# Mutating a minibinder against a Flavobacteriales GHMP kinase

Target GHMP kinase, possibly a single domain: MKEYYSHGKLLLSGEYIVLRGAKALAIPCKVGQSLKFTPQDTALLKWQSWDHNGQLWFSVIFSISDFEILNTDTPEMANRLAQILKQIRLQKNTFLNEKGGTVATQLEFDRHWGLGSSSTLISNLSQWSKTNPYLLLENSFGGSGYDIACATAKKPLVYQISNTVPEIEEVEFDPSFKSNLYFVNLNQKKNSSTAVQQFKNIVVSPEKVLQTSALTRQLIDAKTQSDFELYMMQHETLLGEILGLKTIKETHFQNFQGAIKSLGAWGGDFILASGNKNTPDYFKKKGFKVVVPYEEMVY

Starting 83-residue binder: SLEDMSPEERLEYFQRYFNNFMFLIFLMFDDDDMTDEDFYELFKYVFGARLGEEAGDIFDAYFNGEISFSELMEKLAALQASL

Predicted complex (target, then binder):
Amino acid sequence: MKEYYSHGKLLLSGEYIVLRGAKALAIPCKVGQSLKFTPQDTALLKWQSWDHNGQLWFSVIFSISDFEILNTDTPEMANRLAQILKQIRLQKNTFLNEKGGTVATQLEFDRHWGLGSSSTLISNLSQWSKTNPYLLLENSFGGSGYDIACATAKKPLVYQISNTVPEIEEVEFDPSFKSNLYFVNLNQKKNSSTAVQQFKNIVVSPEKVLQTSALTRQLIDAKTQSDFELYMMQHETLLGEILGLKTIKETHFQNFQGAIKSLGAWGGDFILASGNKNTPDYFKKKGFKVVVPYEEMVY
Amino acid sequence: SLEDMSPEERLEYFQRYFNNFMFLIFLMFDDDDMTDEDFYELFKYVFGARLGEEAGDIFDAYFNGEISFSELMEKLAALQASL
Repeated sequence: MKEYYSHGKLLLSGEYIVLRGAKALAIPCKVGQSLKFTPQDTALLKWQSWDHNGQLWFSVIFSISDFEILNTDTPEMANRLAQILKQIRLQKNTFLNEKGGTVATQLEFDRHWGLGSSSTLISNLSQWSKTNPYLLLENSFGGSGYDIACATAKKPLVYQISNTVPEIEEVEFDPSFKSNLYFVNLNQKKNSSTAVQQFKNIVVSPEKVLQTSALTRQLIDAKTQSDFELYMMQHETLLGEILGLKTIKETHFQNFQGAIKSLGAWGGDFILASGNKNTPDYFKKKGFKVVVPYEEMVY
Repeated sequence: SLEDMSPEERLEYFQRYFNNFMFLIFLMFDDDDMTDEDFYELFKYVFGARLGEEAGDIFDAYFNGEISFSELMEKLAALQASL
């Protein structure tokens, strides 16, 4: 029996602009996804994925010979998983080639929260197989192990793409005022395909890239809640200007006493709110039921 | 640094860090409605900004099946080295 675990992650700053070379801050979440493989003397791979309530939300049975789908409750997801498993087999031809078994995955967060249900699964598969299943292109090179250090990191990270490769720096980020910080789920599904189509046409000046990177560093280094809130609002305004969108505070939370920053560019799964002990009641009165204190979310 | 590596070492280094870049993309766009075309467009957006429009032509050739993955990595590494 083999078990793997990956923490969910959130980008707190630099969202989308990191694609143009800005520094982005990523934090690990206390919640994540586990993958448990139990090998069995069978030619079948039985896959079961369990949601945060302990309910089965996806199942498939594969043949291990070519990952043919023999039975599933969700054909679209099964096809996607089959493609991932085939990609692993292309990189490592011994992967499940003799015996199958049972896979159980367990999410510790609502899969619609955008905390990385797919990225934590891929990270677990990478740990299990010692390959890079994120590779969308055919990989005719055998043998190179996937470097999973950034995927499995348990500390805050600063990402920056220098030339064509990411540079990754572990940082200390533990604000003294974290008891006044909250993540609020907007209960709105963002569409990644739509976001990609919108962003691909946006020109980001080198000046705005540098401003984004400076704000990321300022958020990390902020000593007071007041300074942190200033940098949150400056980041939100800057990203709104780049994307041509109004901020979430302007559109939905005009009277909030504090700072609000969208996570993921223009509103979606979560926002970061800096306020006080009354902040949860503010959002609950507006009908937002998922308000997570920073200390309960961040690892 | 890249300047101190052999061509083979530089290609392996580039491929490894390319894979880590794809991890960042999946982290940022962690949604099951991403298509292969969406990933391709992001890739061109990022690498076009870094390596110039010639990088886009190289990726188009690979995506259209005109060159192999090995040829893609060699051409991108050569392009990076020329900058």

The binder's first helix lay against a hydrophobic patch formed by target Leu11, Val18, Leu19, Tyr159 and Ile161. The following loop reached target Ser118, and helix 2 met target Val196 and Lys200. All structures here were computed, and every outcome is a prediction drawn from them rather than a measurement. "The parent" means the best design so far.

## Variant 1: D30N

Binder loop residue Asp30 hydrogen-bonded to target Ser118 and the backbone of Gly116 through Ser118. With D30N, the complex was predicted to be less stable, so the parent stayed. No reliable pose emerged. That backbone stretch may prefer a carboxylate to a neutral amide.

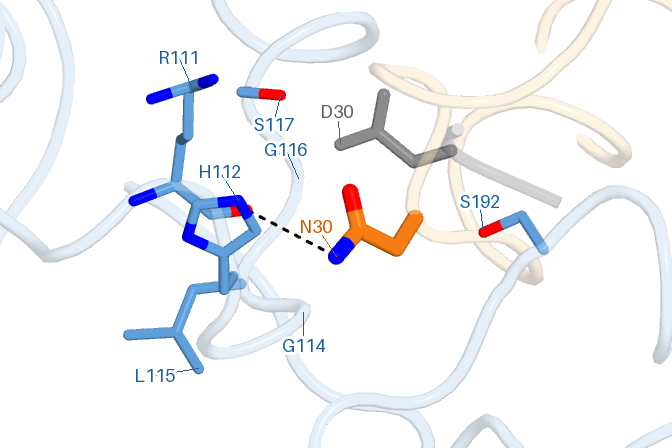
D30N near target Gly116 and Ser117, with the old side chain gray, the new one orange and target residues blue. The close-ups each come from a single predicted structure, whose polar contacts are dashed; the discussion ignores those that don't recur across predictions.

## Variant 2: Y17F, F21L, F39K

On helix 1, Tyr17 touched target Pro166 and Phe21 grazed target Leu19 and Ile161. Phe39, on helix 2, had no steady partner. The modelled interaction gained a lot of strength, making this the parent.

Phe17 added target Ile161, Leu21 still only grazed its neighbors, and Lys39 sat near the like-charged target Arg80. Shedding a hydroxyl beside hydrophobic residues may have helped, but no mutation was isolated.

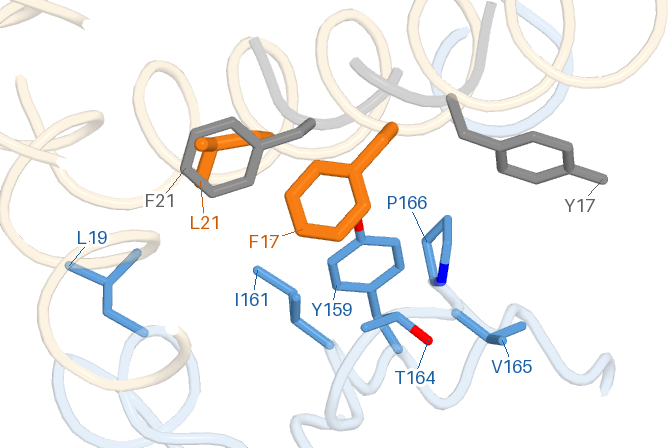
Y17F and F21L beside target Leu19, Ile161 and Pro166.

## Variant 3: F23V, F29M, R50N

Phe23 on helix 1 touched target Lys9 and Ala151, loop residue Phe29 met target Tyr16 and Val196, and Arg50 on helix 2 hydrogen-bonded to the target backbone. Predicted binding was far worse, and the variant was dropped. It could not be placed reliably, perhaps because two rings and a long hydrogen-bond donor went at once.

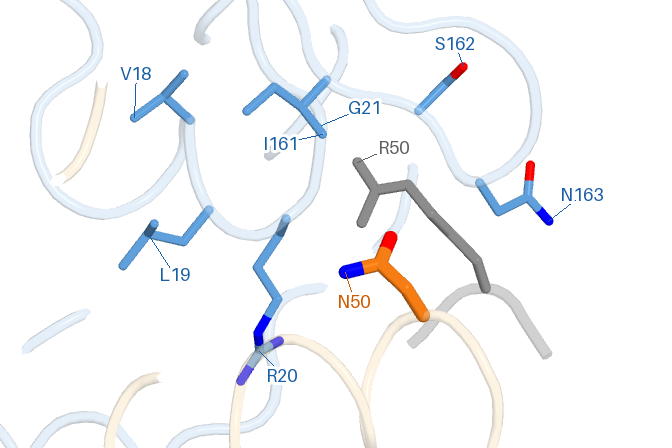
R50N near target Leu19, Ile161 and Asn163.

## Variant 4: N20T

Asn20 on helix 1 only brushed target Cys150, Pro166 and Ile168. With N20T, the computed complex was more stable and became the parent. Thr20 settled against target Ile161 and Pro166, and binder Leu21 also engaged that isoleucine. Threonine's methyl group probably suits this nonpolar spot better than an amide does.

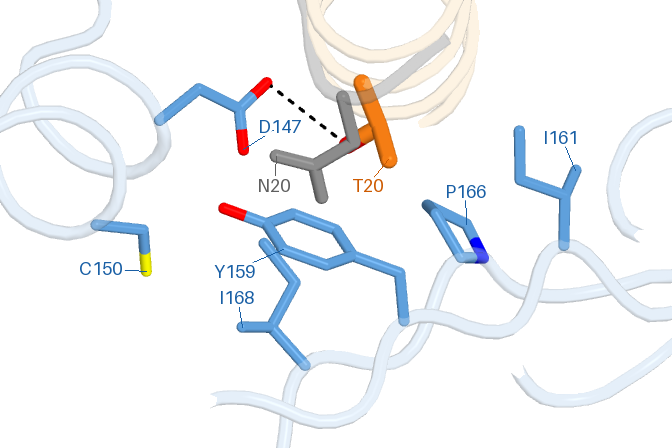
N20T beside target Ile161 and Pro166.

## Variant 5: Y13H, E41D, Q80H

Tyr13 on helix 1 bonded to the backbone of target Thr164, which Gln80 on helix 4 grazed. Glu41 on helix 2 paired with target Lys200. The predicted interaction kept about the same strength, so the parent stayed.

In a shifted pose, His13 let go, His80 took up the backbone bond and Asp41 kept the salt bridge. Gains and losses may have cancelled.

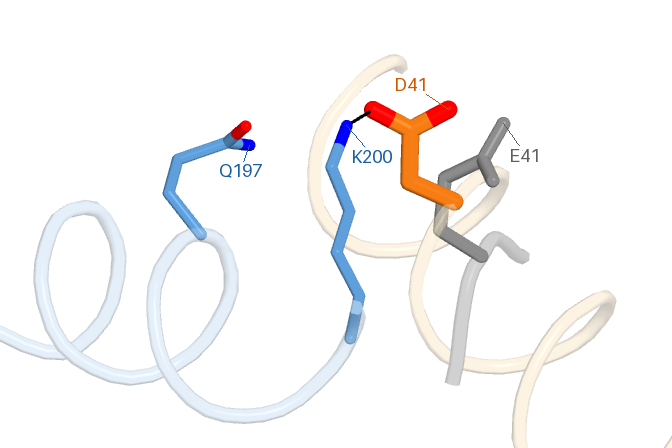
E41D near target Gln197 and Lys200, with the old binder overlaid on the new pose.

## Variant 6: Y13L, Y45V, Y62I

Tyr13 held target Thr164, and Tyr62 on helix 3 touched target Leu137. Tyr45 on helix 2 spanned target Leu19, Arg20, Phe199 and Lys200. This one was expected to bind worse and was set aside. Val45 kept only target Lys200, while the other two largely disengaged. The smaller side chains probably lacked tyrosine's reach and hydrogen bonding.

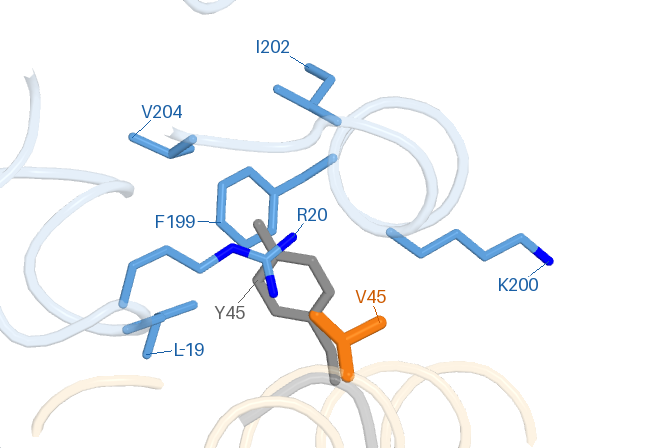
Y45V near target Arg20, Phe199 and Lys200.

## Variant 7: Q15R, F23Y, D31P

Gln15 on helix 1 touched target Ser140, Phe23 met target Lys9, Ala151 and Tyr159, and loop residue Asp31 paired with target Arg80. Together the mutations gave a more stable predicted complex, the next parent.

Arg15 made only glancing contact, Tyr23 kept target Ala151 and Tyr159, and Pro31 met target Tyr134. Binder Leu21 and Ile25 closed onto target Leu19. Proline may have stiffened the loop usefully, though it was never tested alone.

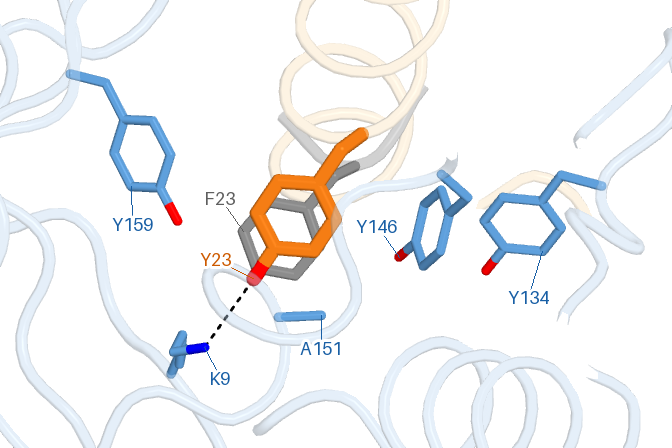
F23Y near target Lys9, Ala151 and Tyr159.

## Variant 8: F18I, D33Y, K39F

Binder Phe18 and Lys39 had no steady partners, while loop residue Asp33 touched target Ser192. The modelled interaction lost a great deal of strength, and the parent stayed. All three new residues found contacts, Tyr33 with target Met77, Arg80 and Leu121. However, helix 1 lost some packing against target Tyr16 and Leu19, which probably mattered more.

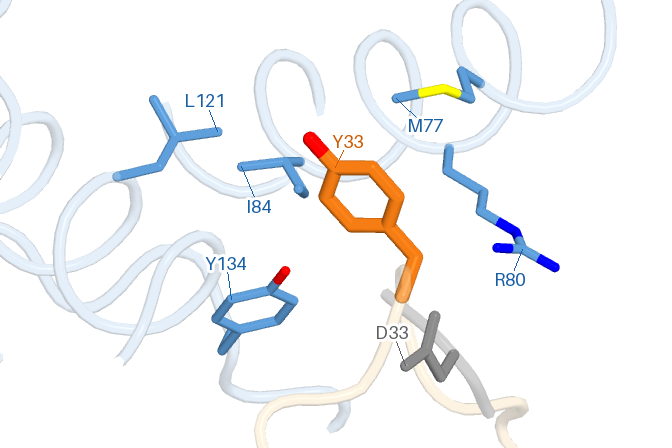
D33Y near target Met77, Arg80 and Leu121, with the old binder overlaid on the new pose.

## Variant 9: Y23F

Tyr23 rested on target Ala151 and Tyr159. The reversion was predicted to bind about the same and was not kept. Phe23 held target Tyr159 and reached Gly145 through Asp147, suggesting that the hydroxyl was dispensable.

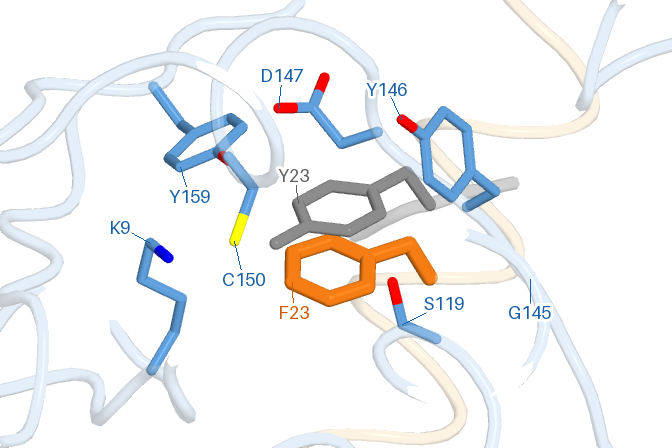
Y23F near target Tyr146, Cys150 and Tyr159.

## Variant 10: R15Q, Y23F, M28I

Arg15 skimmed target Gly142 and Ser144, and Tyr23 touched target Ala151 and Tyr159. Met28, ending helix 1, contacted target Leu11, Glu15, Tyr16, Val18 and Leu19. The computed complex was about as stable as before, so the parent stayed.

The pose shifted, with Gln15 peripheral and Phe23 still on target Tyr159. Ile28 kept most of methionine's partners, so another aliphatic residue seems tolerable there.

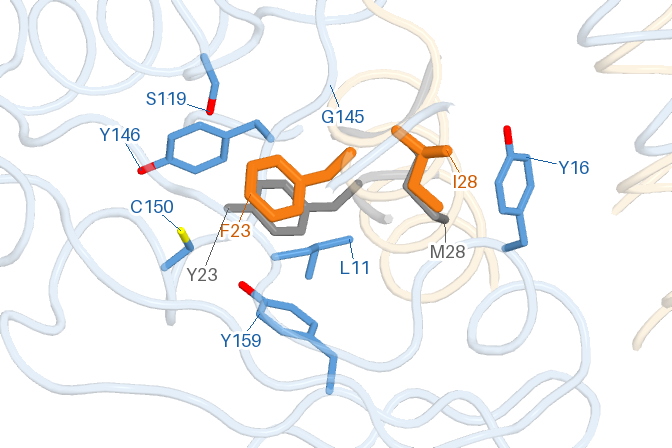
M28I and Y23F near target Leu11, Tyr16 and Tyr159.

## Variant 11: F18Y, I25R, E41V

On helix 1, Phe18 lacked a steady contact and Ile25 touched target Leu19. Glu41 paired with target Lys200. The predicted interaction weakened sharply, and the variant was dropped.

Tyr18 met target Ser140, Arg25 paired with target Glu138, and Val41 lost the salt bridge. The new ion pair apparently could not repay that loss plus the reduced packing on target Leu19 and Phe199.

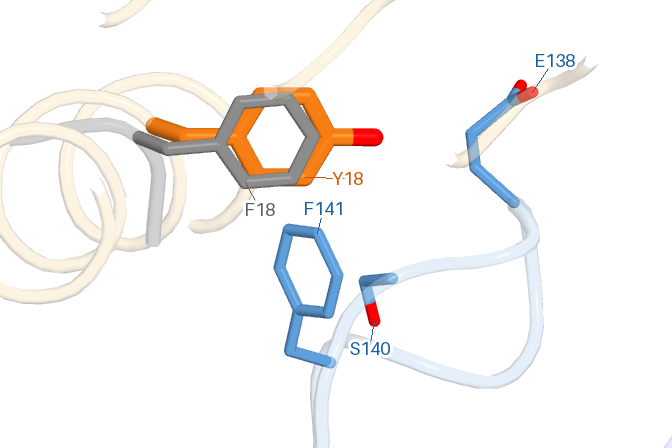
F18Y near target Glu138, Ser140 and Phe141.

## Variant 12: F29Y, F43I, L72N

Phe29 nestled among target Tyr16, Ala195, Val196 and Phe199. Phe43 on helix 2 touched target Leu136, and Leu72 on helix 4 had no steady partner. Modelled binding was worse, so the parent stayed.

The pose shifted, bringing Ile43 and, faintly, Asn72 to target Phe141. Tyr29 hydrogen-bonded to target Tyr16 but left its other partners, suggesting that a hydroxyl fits that hydrophobic niche poorly.

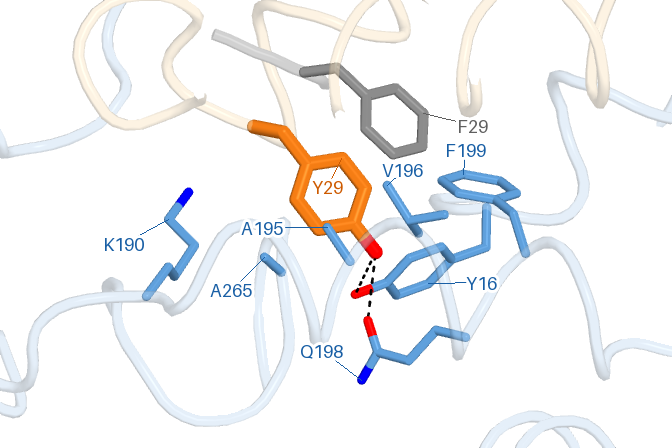
F29Y near target Tyr16, Val196 and Phe199.

## Variant 13: D33H, R50S, F69I

Asp33 touched target Ser192, Arg50 bonded to the backbone of target Leu19 and Ile161, and Phe69 on helix 4 met target Ser140. The mutated complex was predicted to be less stable and was not kept. His33 disengaged and Ile69 moved to target Glu138. Ser50 lost the backbone bonds, probably because it was too short.

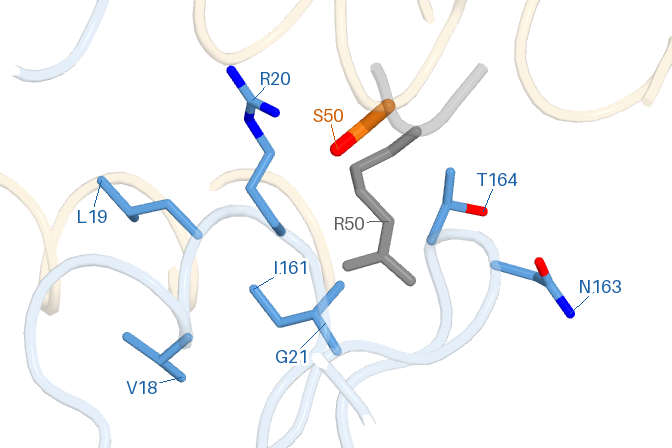
R50S near target Leu19, Ile161 and Thr164.

## Variant 14: Y13R, D32H, E41K

Tyr13 brushed target Val165, while loop residue Asp32 and Glu41 formed salt bridges with target Arg80 and Lys200, respectively. The computed interaction lost strength, leaving the parent in place. Arg13 remained marginal and His32 kept a hydrogen bond to target Ser118. Both salt bridges vanished, which was the likely cost.

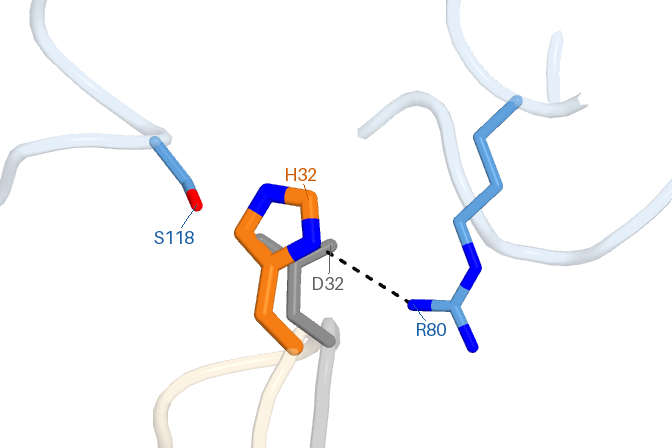
D32H beside target Arg80 and Ser118.

## Variant 15: T20R

Binder Thr20 sat against target Ile161 and Pro166. This variant was predicted to bind far worse, so threonine stayed. The arginine paired with target Asp147, but binder Phe17, Leu21 and Arg50 each lost packing. A long, charged side chain probably disrupts the close fit here.

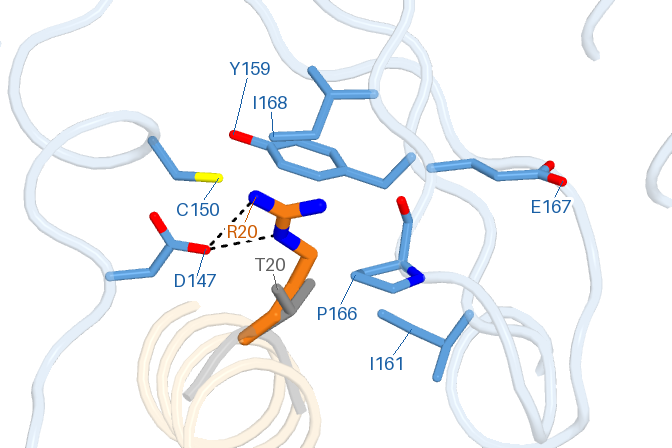
T20R near target Asp147, Ile161 and Pro166.

## Variant 16: R16M, L21W, L24W

Along helix 1, Arg16 grazed target Pro166, Leu21 touched target Leu19 and Ile161, and Leu24 met target Val18, Tyr159 and Ile161. The modelled complex became far less stable, and the parent stayed.

Met16 reached target Tyr134 and both tryptophans contacted the patch, but the pose shifted and binder Tyr23 and Phe26 lost their earlier partners. The rings were probably too bulky.

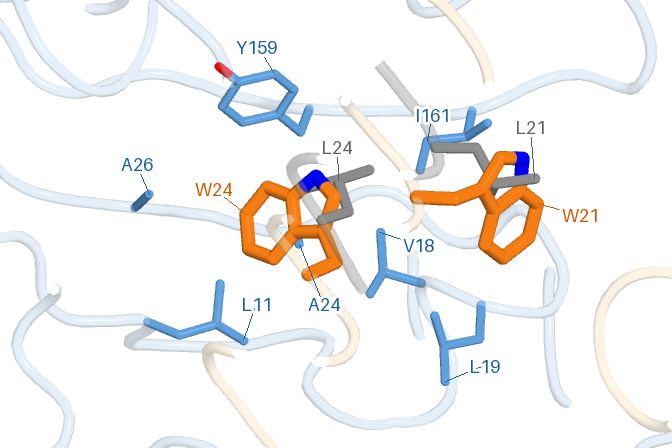
L24W and L21W near target Leu19, Tyr159 and Ile161.

## Variant 17: L24Y, M28G, R50V

Binder Leu24 and Met28 covered the hydrophobic patch, and Arg50 bonded to the adjacent target backbone. The predicted interaction was far weaker, and the variant was dropped. No dependable pose emerged, so crowding at 24, a cavity at 28 and lost bonds at 50 remain guesses.

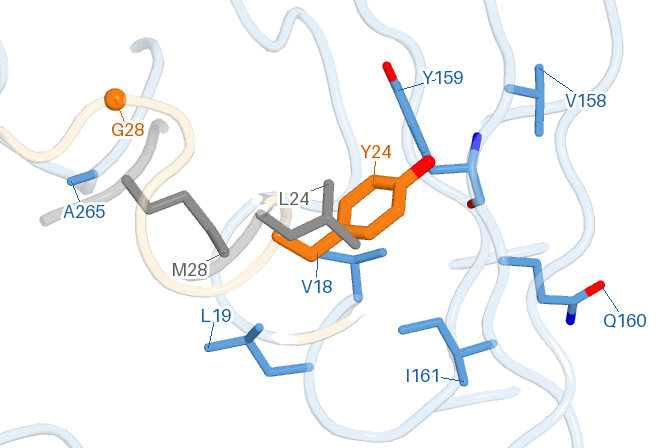
M28G and L24Y near target Val18, Leu19 and Tyr159, with the variant overlaid on the parent's pose.

## What this target wants

Variant 7 was the best design, with far better predicted binding than the start. It carried Q15R, Y17F, N20T, F21L, F23Y, D31P and F39K.

Final sequence: SLEDMSPEERLEYFRRFFNTLMYLIFLMFDPDDMTDEDKYELFKYVFGARLGEEAGDIFDAYFNGEISFSELMEKLAALQASL

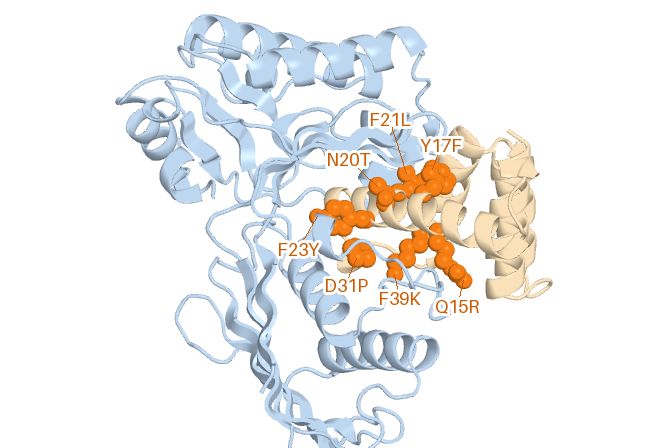
The final complex, with the target pale blue, the binder pale orange and mutated side chains as orange spheres.

The predictions favor a snug, mostly nonpolar face on binder helix 1: phenylalanine at 17, compact threonine at 20, leucines at 21 and 24, isoleucine at 25, phenylalanine or tyrosine at 23, and methionine or isoleucine at 28.

Around that face, they favor binder Phe29, Pro31 and Tyr45 for packing, Arg50 for reaching the target backbone, and acids at 32 and 41 opposite target Arg80 and Lys200. Binder Asp30 was preferred over asparagine, although it had no steady contact in the final model.

They argue against arginine at binder positions 20 or 25, oversized rings at 21 and 24, and shrinking the anchoring side chains. Only positions 20, 23 and 30 were tested singly, so the rest is less certain. In these models, new contacts repeatedly failed to make up for disturbing the hydrophobic patch.